# Tuning an antibody Fv against a Bacillus WYL domain-containing protein

The target is a WYL domain-containing protein from an unclassified Bacillus.

Target sequence: MNSTLLRSLKEDSLLEIIYLSEKGQVSQRRIQVLDLTEEYVRAYCFLRKTNRTFKISNILSCRISSQRYKYSG

Starting Fv, with heavy and light chains each numbered sequentially: VH: EVQLVESGGALVQPGRSLRLSCAASGFTSKRNIMHWVRQAPGKGLEWVSGIDESINWIGYADSVKGRFTISRDNAKNSLYLQVNSLRAEDTALYYCVKTSTTISDSSLTYQLYVYWGQGTLVTVSS VL: DIVMTQFPLSLPVTPGEPASISCRSSQSYLDDDDVSTVDWYLQKPGQSPQLLIYLLSNRASGVPDRFSGSGSGTDFTLKISRVEAEDVGVYYCMQDQGEWTFGQGTRLEIK

This is the structural model for those sequences.
Amino acid sequence: MNSTLLRSLKEDSLLEIIYLSEKGQVSQRRIQVLDLTEEYVRAYCFLRKTNRTFKISNILSCRISSQRYKYSG
Amino acid sequence: EVQLVESGGALVQPGRSLRLSCAASGFTSKRNIMHWVRQAPGKGLEWVSGIDESINWIGYADSVKGRFTISRDNAKNSLYLQVNSLRAEDTALYYCVKTSTTISDSSLTYQLYVYWGQGTLVTVSS
Amino acid sequence: DIVMTQFPLSLPVTPGEPASISCRSSQSYLDDDDVSTVDWYLQKPGQSPQLLIYLLSNRASGVPDRFSGSGSGTDFTLKISRVEAEDVGVYYCMQDQGEWTFGQGTRLEIK
């Protein structure tokens, strides 16, 4: 888990995560990692279109995406 | 060695325009997230605009939307802020800001760095 | 819209004594299912701002152990366990949502 997050930050790669909210809701997020600590990930969240902080212990799964995000004009 | 150098600040009348520039050097990271932050004399910090080309994101503070335009020239490793229709409340020292993350391969750790220039002064006065 | 409110705005401290600065974010449309954090900056007299703490509690490079950050929800705190003369300046909390929102600043002075 942490090695995948660190690799995403190092390589500027998009991640796909399954995230468990504090309310117990599960969601899929596409994110671009900005900062990483032992407890938290700060990332741009494509679902929310803003920077969000994710608690690492609540990330149920993550994988590096092979696709780059594009804005359509 | 890592440097951000702002320029283009001047004393101008209300309604005029300026182009602020920031030359970046000494950075090795491919990620290029940069911001403009301003500080009116004797006042606090106010975020103005930011750009993250890796996700095609540009943001502006509400106080400057429609009047200011952020842009980059990657060939010159430069950040710009076109400031139009200047008002007295735009008087401030304008900082160029760049975030950078260093990852140590030997310890598998990371560190956030936030670099600030010295600022370029814009004074809007009749 | 996020508004960051700092308290106190002016903080005179005797050298060697602790200091505590509070920062409160508004909740006008924050999403309850995400974790809120802040970053802290110090602007020493005549200098550009410098990062002290990021993502709530993580010290930036070169920041002494006497600085610590904590908080949850909308309430955040920066503590200095023993204030030194070099700590004089204005402290800002900041929340990053792509756009940056700074608090008004807390001026720390040695009395």

Every structure and binding effect here is a computer prediction, not a measurement.

## The heavy-chain loops and the light-chain aspartates

The first variant, heavy I55L, is expected to reduce affinity relative to the starting design, our initial baseline. In CDR-H2, leucine rests against the same target residues as isoleucine: Gln32, Tyr44 and Phe46. Heavy Arg31 loses its packing against target Asp12, while the light chain gains some packing. The β-branched shape may fit better, but the contacts don't settle it.

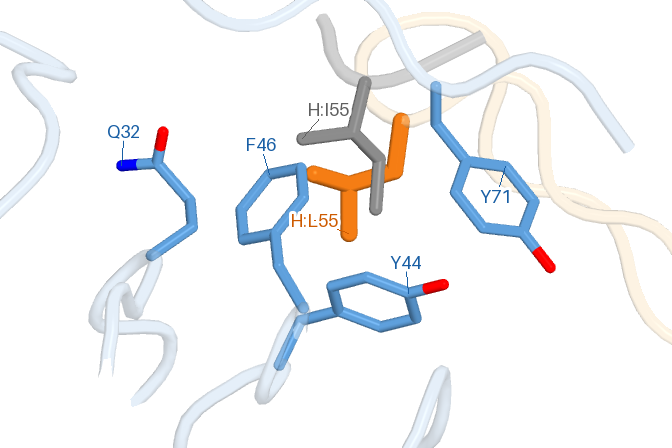
Heavy I55L, with the old side chain in gray, the new one in orange, and target Gln32, Tyr44, Phe46 and Tyr71 in blue. The close-ups each come from a single predicted structure, whose polar contacts are dashed; the discussion ignores those that don't recur across predictions.

Light D31G+D96K is also expected to reduce affinity. Glycine removes light Asp31's salt bridges to target Arg48 and Arg52. In CDR-L3, light Asp96 pairs with target Arg42 and hydrogen-bonds to target Asn51; lysine pairs with target Asp35 instead, but puts a positive charge beside that arginine. Either change could clash with the basic character of this surface.

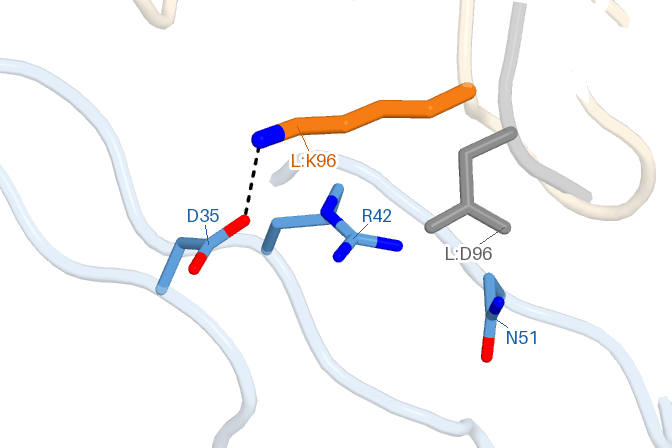
Light D96K beside target Asp35, Arg42 and Asn51.

With heavy T101P, affinity is expected to be enhanced, and this becomes the baseline. Both residues lie against target Leu9. Nearby, heavy Tyr110 gains contact with that leucine and gives up hydrogen bonds to the backbone of target Leu36 and Thr37, while light Leu55 reaches target Leu36. Proline restricts the backbone, so it plausibly helps by shaping CDR-H3.

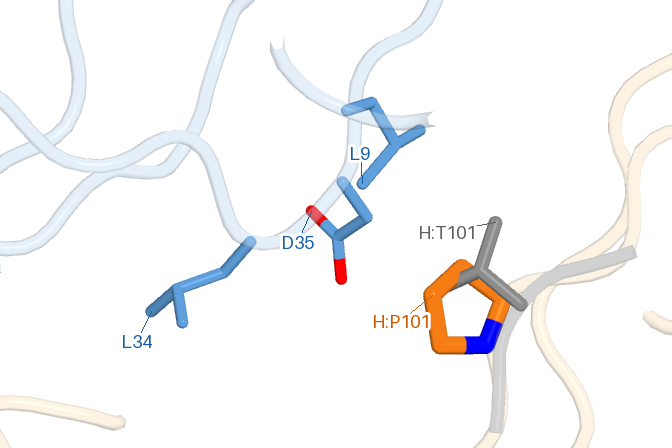
Heavy T101P with target Leu9, Leu34 and Asp35.

Heavy D52V + light D39S is expected to reduce affinity sharply. No reliable bound arrangement emerges, so there are no new contacts to read. In the baseline, heavy Asp52 only grazes target Leu34, whereas light Asp39 forms a salt bridge with target Arg42. Losing that charge pair is the more obvious suspect, though the substitutions cannot be separated here.

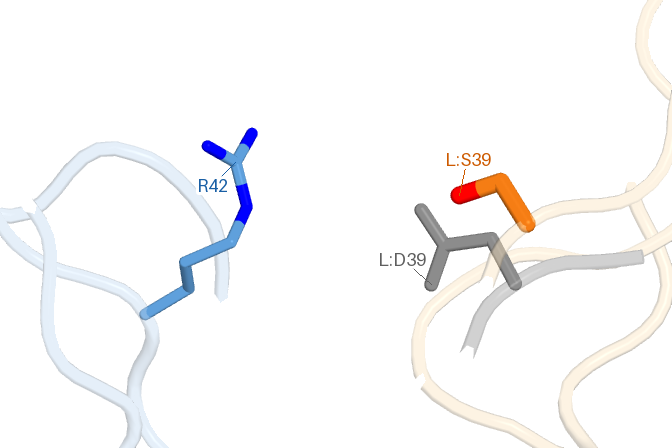
Light D39S and target Arg42.

The pair heavy D105E + light D34T is expected to enhance affinity, and both join the baseline. Heavy Asp105 has no persistent partner in the proline-containing baseline, while the longer glutamate reaches target Lys10 for a salt bridge. In CDR-L1, light Thr34 stays against target Arg52 and trades the aspartate's hydrogen bond to the backbone of target Thr53 for packing against target Phe54. Extra reach, extra nonpolar contact or both may be responsible.

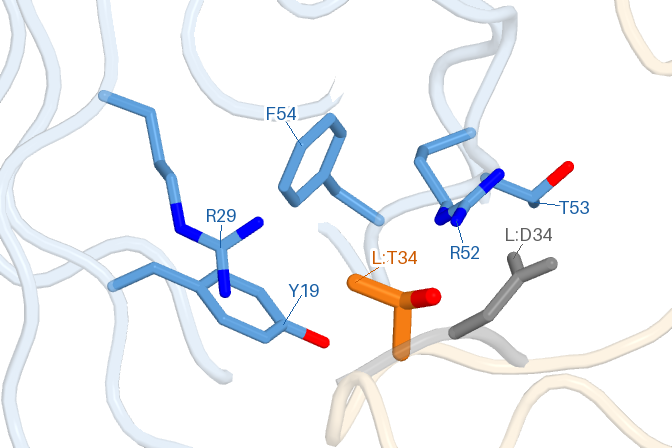
Light D34T among target Tyr19, Arg29, Arg52, Thr53 and Phe54.

A large reduction in affinity is expected from heavy R31Q + light D39V, which cannot be placed on the target with confidence. In the baseline, heavy Arg31 of CDR-H1 pairs with target Asp12, leans on target Gln32 and hydrogen-bonds to the backbone of target Val33. Glutamine lacks its charge, and valine lacks the charge that light Asp39 offers target Arg42, so both chains probably lose an anchor.

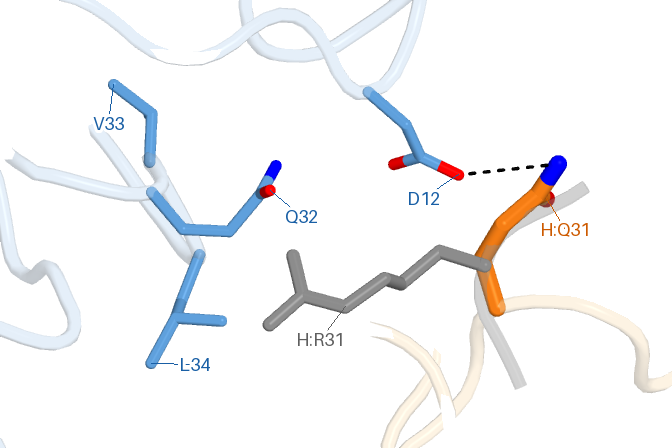
Heavy R31Q with target Asp12, Gln32, Val33 and Leu34.

## CDR-L2 and the surface around target Asp35

Heavy P101F + light L55F is expected to reduce affinity greatly. Heavy Phe101 still meets target Leu9, but without proline's backbone restraint. Light Leu55 sits against target Asp35, Leu36, Thr37 and Arg42, and phenylalanine extends this to target Tyr40 and Val41. Despite further contacts gained by the heavy chain, the salt bridge from light Asp39 to target Arg42 disappears. The ring may crowd that arginine, or CDR-H3 may suffer without its proline.

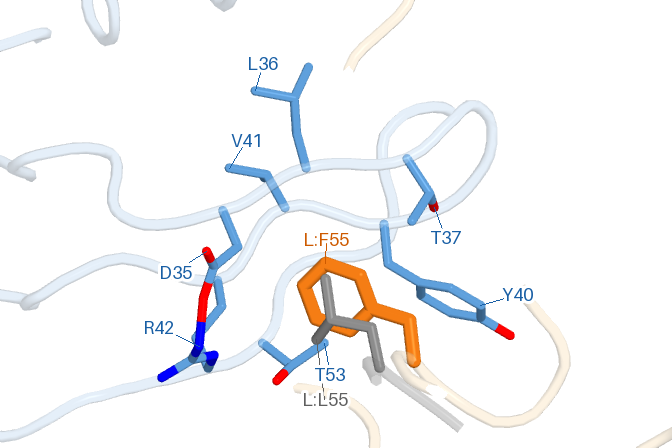
Light L55F with target Asp35, Leu36, Thr37, Tyr40, Val41 and Arg42.

For heavy Y110L + light L55F, the expected reduction in affinity is again large, and the model yields no trustworthy complex. Heavy Tyr110 normally spans target Leu9, Asp35 and Leu36, a surface that a smaller leucine may fail to cover. Light Phe55 recurs from the previous variant, which raises suspicion without isolating its effect.

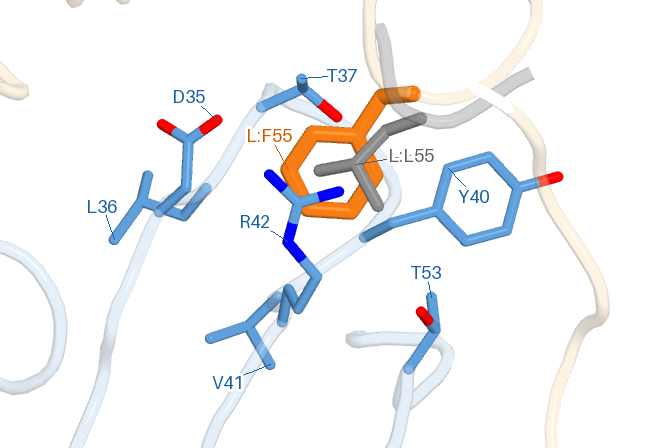
Light L55F in this pairing, with target residues including Asp35, Thr37, Tyr40 and Arg42.

On its own, light L55V is expected to leave affinity about unchanged, so the baseline keeps leucine. Valine touches target Thr37 and Tyr40 but lets go of target Asp35, Leu36 and Arg42. Heavy Tyr110 may compensate through new hydrogen bonds to target Asp35 and the backbone of target Leu34. Light Asp96 also loses its salt bridge to target Arg42, suggesting that this particular pair is dispensable.

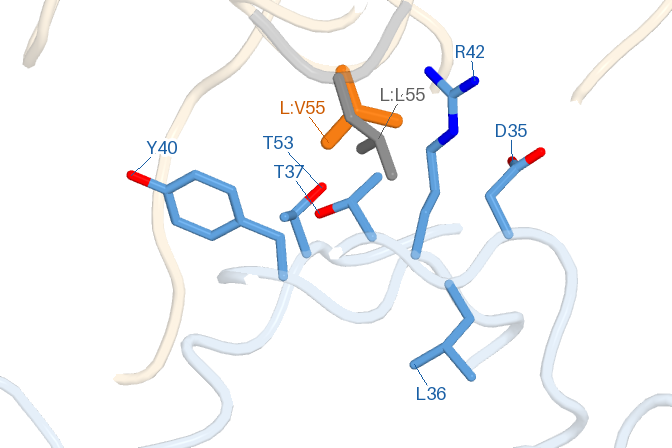
Light L55V near target Asp35, Leu36, Thr37, Tyr40 and Arg42.

Light Y54G+Q97G is expected to reduce affinity. Light Tyr54, a framework residue, rests on target Thr37, and glycine leaves that contact empty. Light Gln97 uses its backbone to hydrogen-bond to target Thr50, whereas glycine only skims target Thr50 and Asn51. Since glycine still has the necessary backbone atoms, added flexibility may be a problem alongside the lost packing.

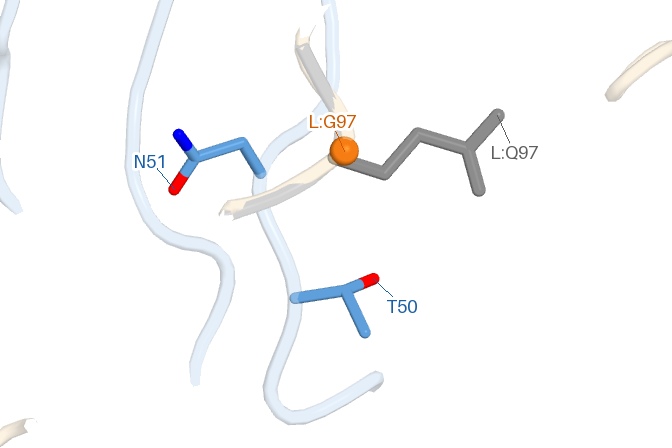
Light Q97G next to target Thr50 and Asn51.

Reduced affinity is also expected for heavy Y110E+L112A. Heavy Tyr110 covers target Leu9, Asp35 and Leu36, and heavy Leu112 lies against the same aspartate. Neither replacement holds a lasting contact, and heavy Ile55 and light Leu55 lose some packing too. Alanine is probably too short, and glutamate is a poor match for a patch of leucines and another carboxylate.

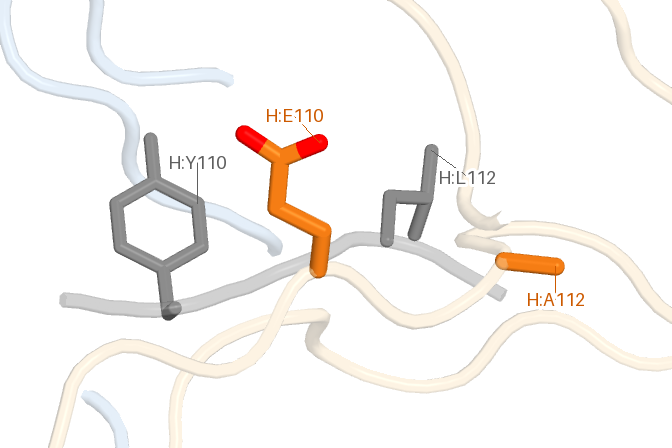
Heavy Y110E+L112A, with the old binder superimposed on the new pose and no target residue near enough to draw.

Light L55Y+N58Y is expected to reduce affinity substantially. Light Tyr55 keeps the leucine's partners, adds target Tyr40, Val41 and Thr53, and hydrogen-bonds to target Asp35 and the backbone of target Arg42. Light Tyr58 extends the asparagine's contact with target Thr37 to target Glu39 and Tyr40, also adding hydrogen bonds. These richer contacts don't explain the outcome, although strain from fitting bulky rings is one possibility.

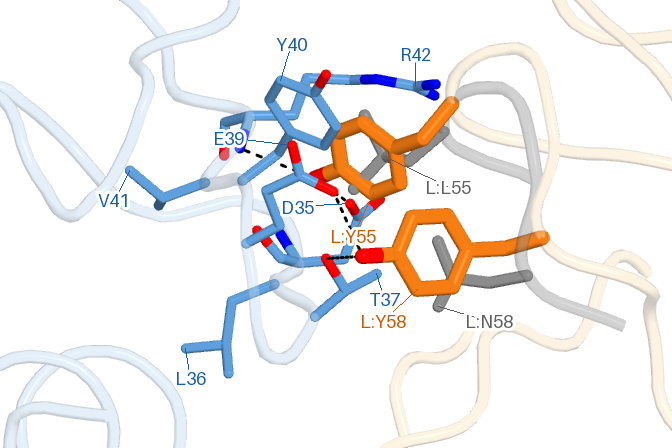
Light L55Y+N58Y with target residues including Asp35, Thr37, Glu39, Tyr40 and Arg42.

## CDR-L1, CDR-L3 and the patch around target Asp12

Little change in affinity is expected from light D32P+Q97L, and it is not carried forward. Proline gives up the salt bridges that light Asp32 makes in this baseline with target Arg48 and Arg52, and merely brushes target Ser21, Glu22 and Lys23. However, light Asp31 picks up target Arg52, so neighboring aspartates seem able to cover for each other. Light Leu97 preserves the backbone hydrogen bond to target Thr50.

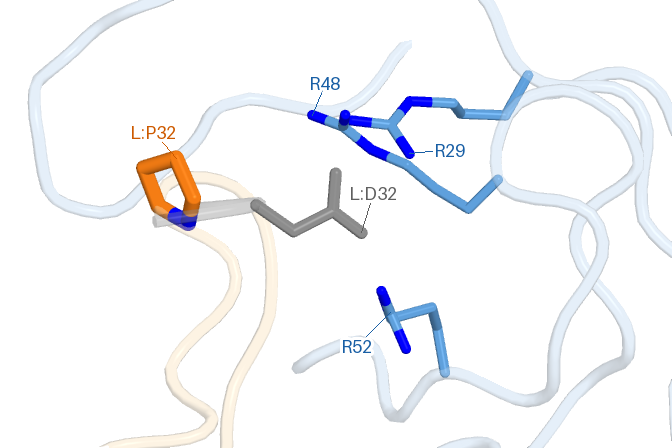
Light D32P with target Arg29, Arg48 and Arg52.

Heavy S54D+L108R is expected to reduce affinity. Heavy Ser54 makes only glancing contact with target Asp12, and aspartate there brings negative charges together. In CDR-H3, heavy position 108 swaps a faint contact with target Leu6 for an equally faint one with target Ser3. Heavy Arg31 also loses its hydrogen bond to the backbone of target Val33. Repulsion is a reasonable explanation, though the new arginine may contribute.

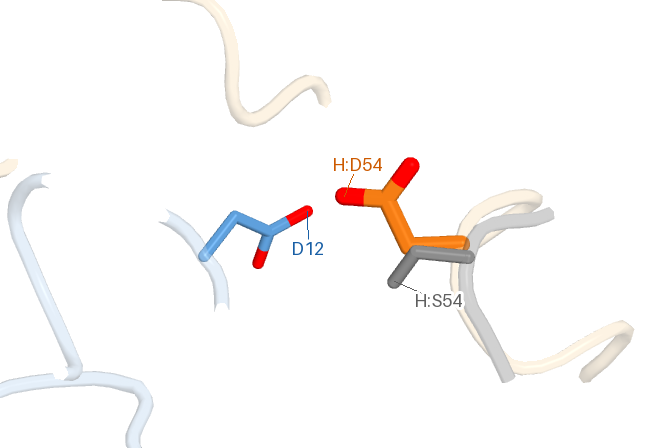
Heavy S54D beside target Asp12.

Heavy R31Y+L112D is expected to reduce affinity severely, and no dependable binding mode is found. Tyrosine cannot reproduce heavy Arg31's salt bridge with target Asp12. Meanwhile, an aspartate replacing heavy Leu112 would face target Asp35, turning a packing contact into likely repulsion. Either could destabilize the complex.

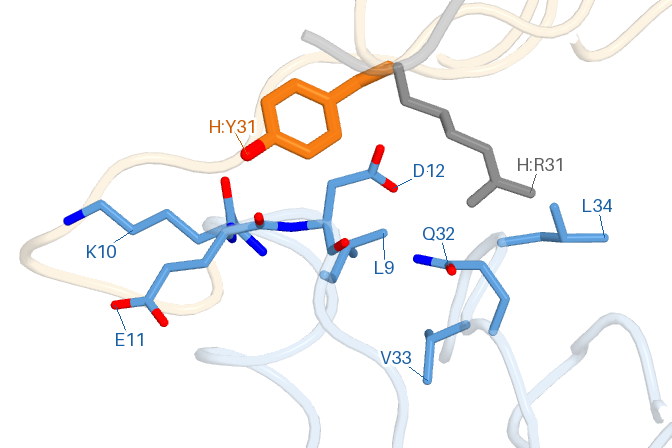
Heavy R31Y, overlaid on the earlier design's pose, with target residues including Glu11, Asp12, Gln32 and Val33.

Heavy S54L + light D96N is expected to enhance affinity, and both substitutions enter the baseline. Where serine hardly reaches, heavy Leu54 nestles against target Asp12, Gln32 and Tyr71, while heavy Arg31 leaves that glutamine. Light Asn96 loses the salt bridge to target Arg42 but still lies against it and still hydrogen-bonds to target Asn51. Light Gln97 gains a backbone-to-backbone hydrogen bond with that same asparagine. The benefit could come from filling space at CDR-H2, seating CDR-L3 better, or both.

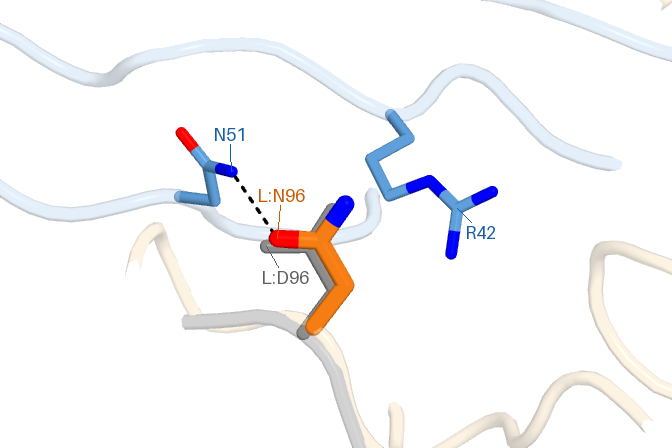
Light D96N with target Arg42 and Asn51.

## Light position 39 and target Arg42

A steep reduction in affinity is expected for light D39P alone. The aspartate's salt bridge to target Arg42 vanishes, and proline finds no stable partner. Light Asn96 rearranges, trading its side-chain hydrogen bond to target Asn51 for backbone-mediated bonds to target Arg42 and Asn51, which apparently do not compensate.

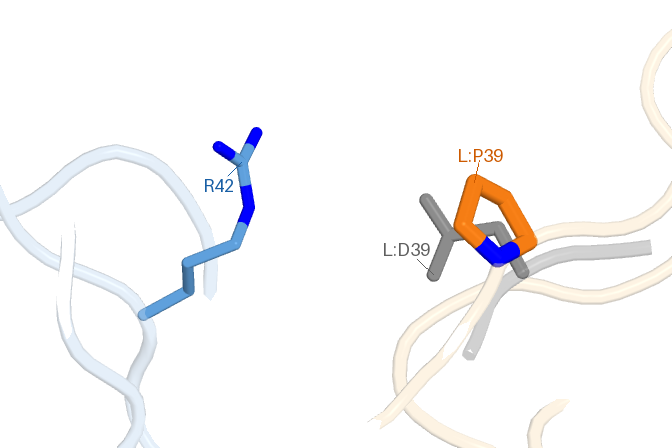
Light D39P opposite target Arg42.

Light D39L is expected to reduce affinity too, though less drastically. Leucine likewise loses the salt bridge and makes no consistent contact. Light Asn96 and Gln97 lose their hydrogen bonds to target Asn51, while light Asp32 and Asp33 gain contacts with target Ser21 and Arg52, respectively. Every variant lacking light Asp39 fares worse, which points to its charge pair; proline may additionally distort the backbone.

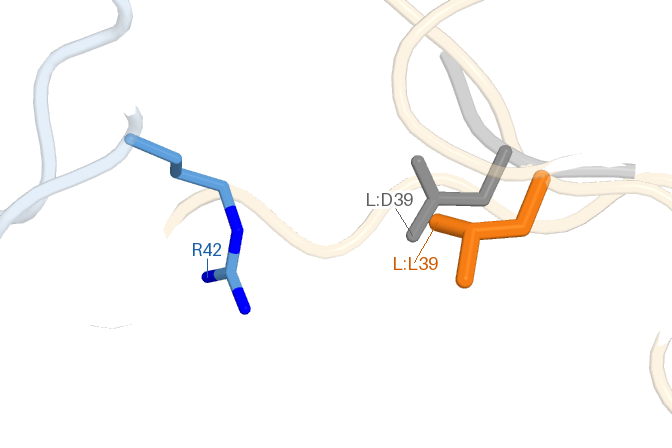
Light D39L opposite target Arg42.

## The interface as a whole

The best design carries heavy S54L+T101P+D105E and light D34T+D96N, which together are expected to enhance affinity greatly over the start. Its interface is modelled with confidence.

Final sequence: VH: EVQLVESGGALVQPGRSLRLSCAASGFTSKRNIMHWVRQAPGKGLEWVSGIDELINWIGYADSVKGRFTISRDNAKNSLYLQVNSLRAEDTALYYCVKTSPTISESSLTYQLYVYWGQGTLVTVSS VL: DIVMTQFPLSLPVTPGEPASISCRSSQSYLDDDTVSTVDWYLQKPGQSPQLLIYLLSNRASGVPDRFSGSGSGTDFTLKISRVEAEDVGVYYCMQNQGEWTFGQGTRLEIK

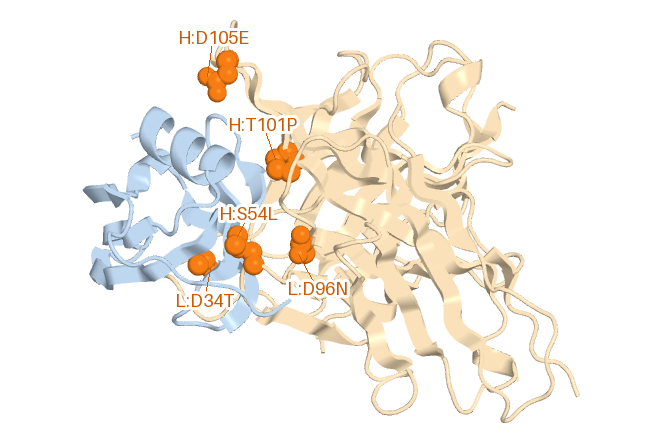
The whole final complex, with the target in pale blue, the binder in pale orange and side chains that differ from the start as orange spheres.

The predictions favor precisely placed charges. The clearest is light Asp39 opposite target Arg42. Heavy Arg31 against target Asp12 and heavy Glu105 against target Lys10 also look useful, though their evidence comes from paired substitutions. Some acidity in CDR-L1 appears to suit target Arg48 and Arg52, yet light position 34 accepts threonine and light position 96 accepts a neutral amide.

For packing, they favor aliphatic side chains at heavy positions 54 and 55 around target Gln32, with isoleucine preferred over leucine at the latter. Proline at heavy position 101, beside target Leu9, is the only gain traced to a single substitution. Heavy Tyr110 and Leu112 appear to supply the large, uncharged cover that suits the surface around target Asp35, while light position 55 does best with a modest leucine or valine.

The predictions argue against removing light Asp39. In paired substitutions they also disfavor aromatic rings at light position 55, like charges beside target Asp12, Asp35 or Arg42, and trimming contact residues to glycine or alanine. On this target, matching size and charge seems to matter more than touching additional residues.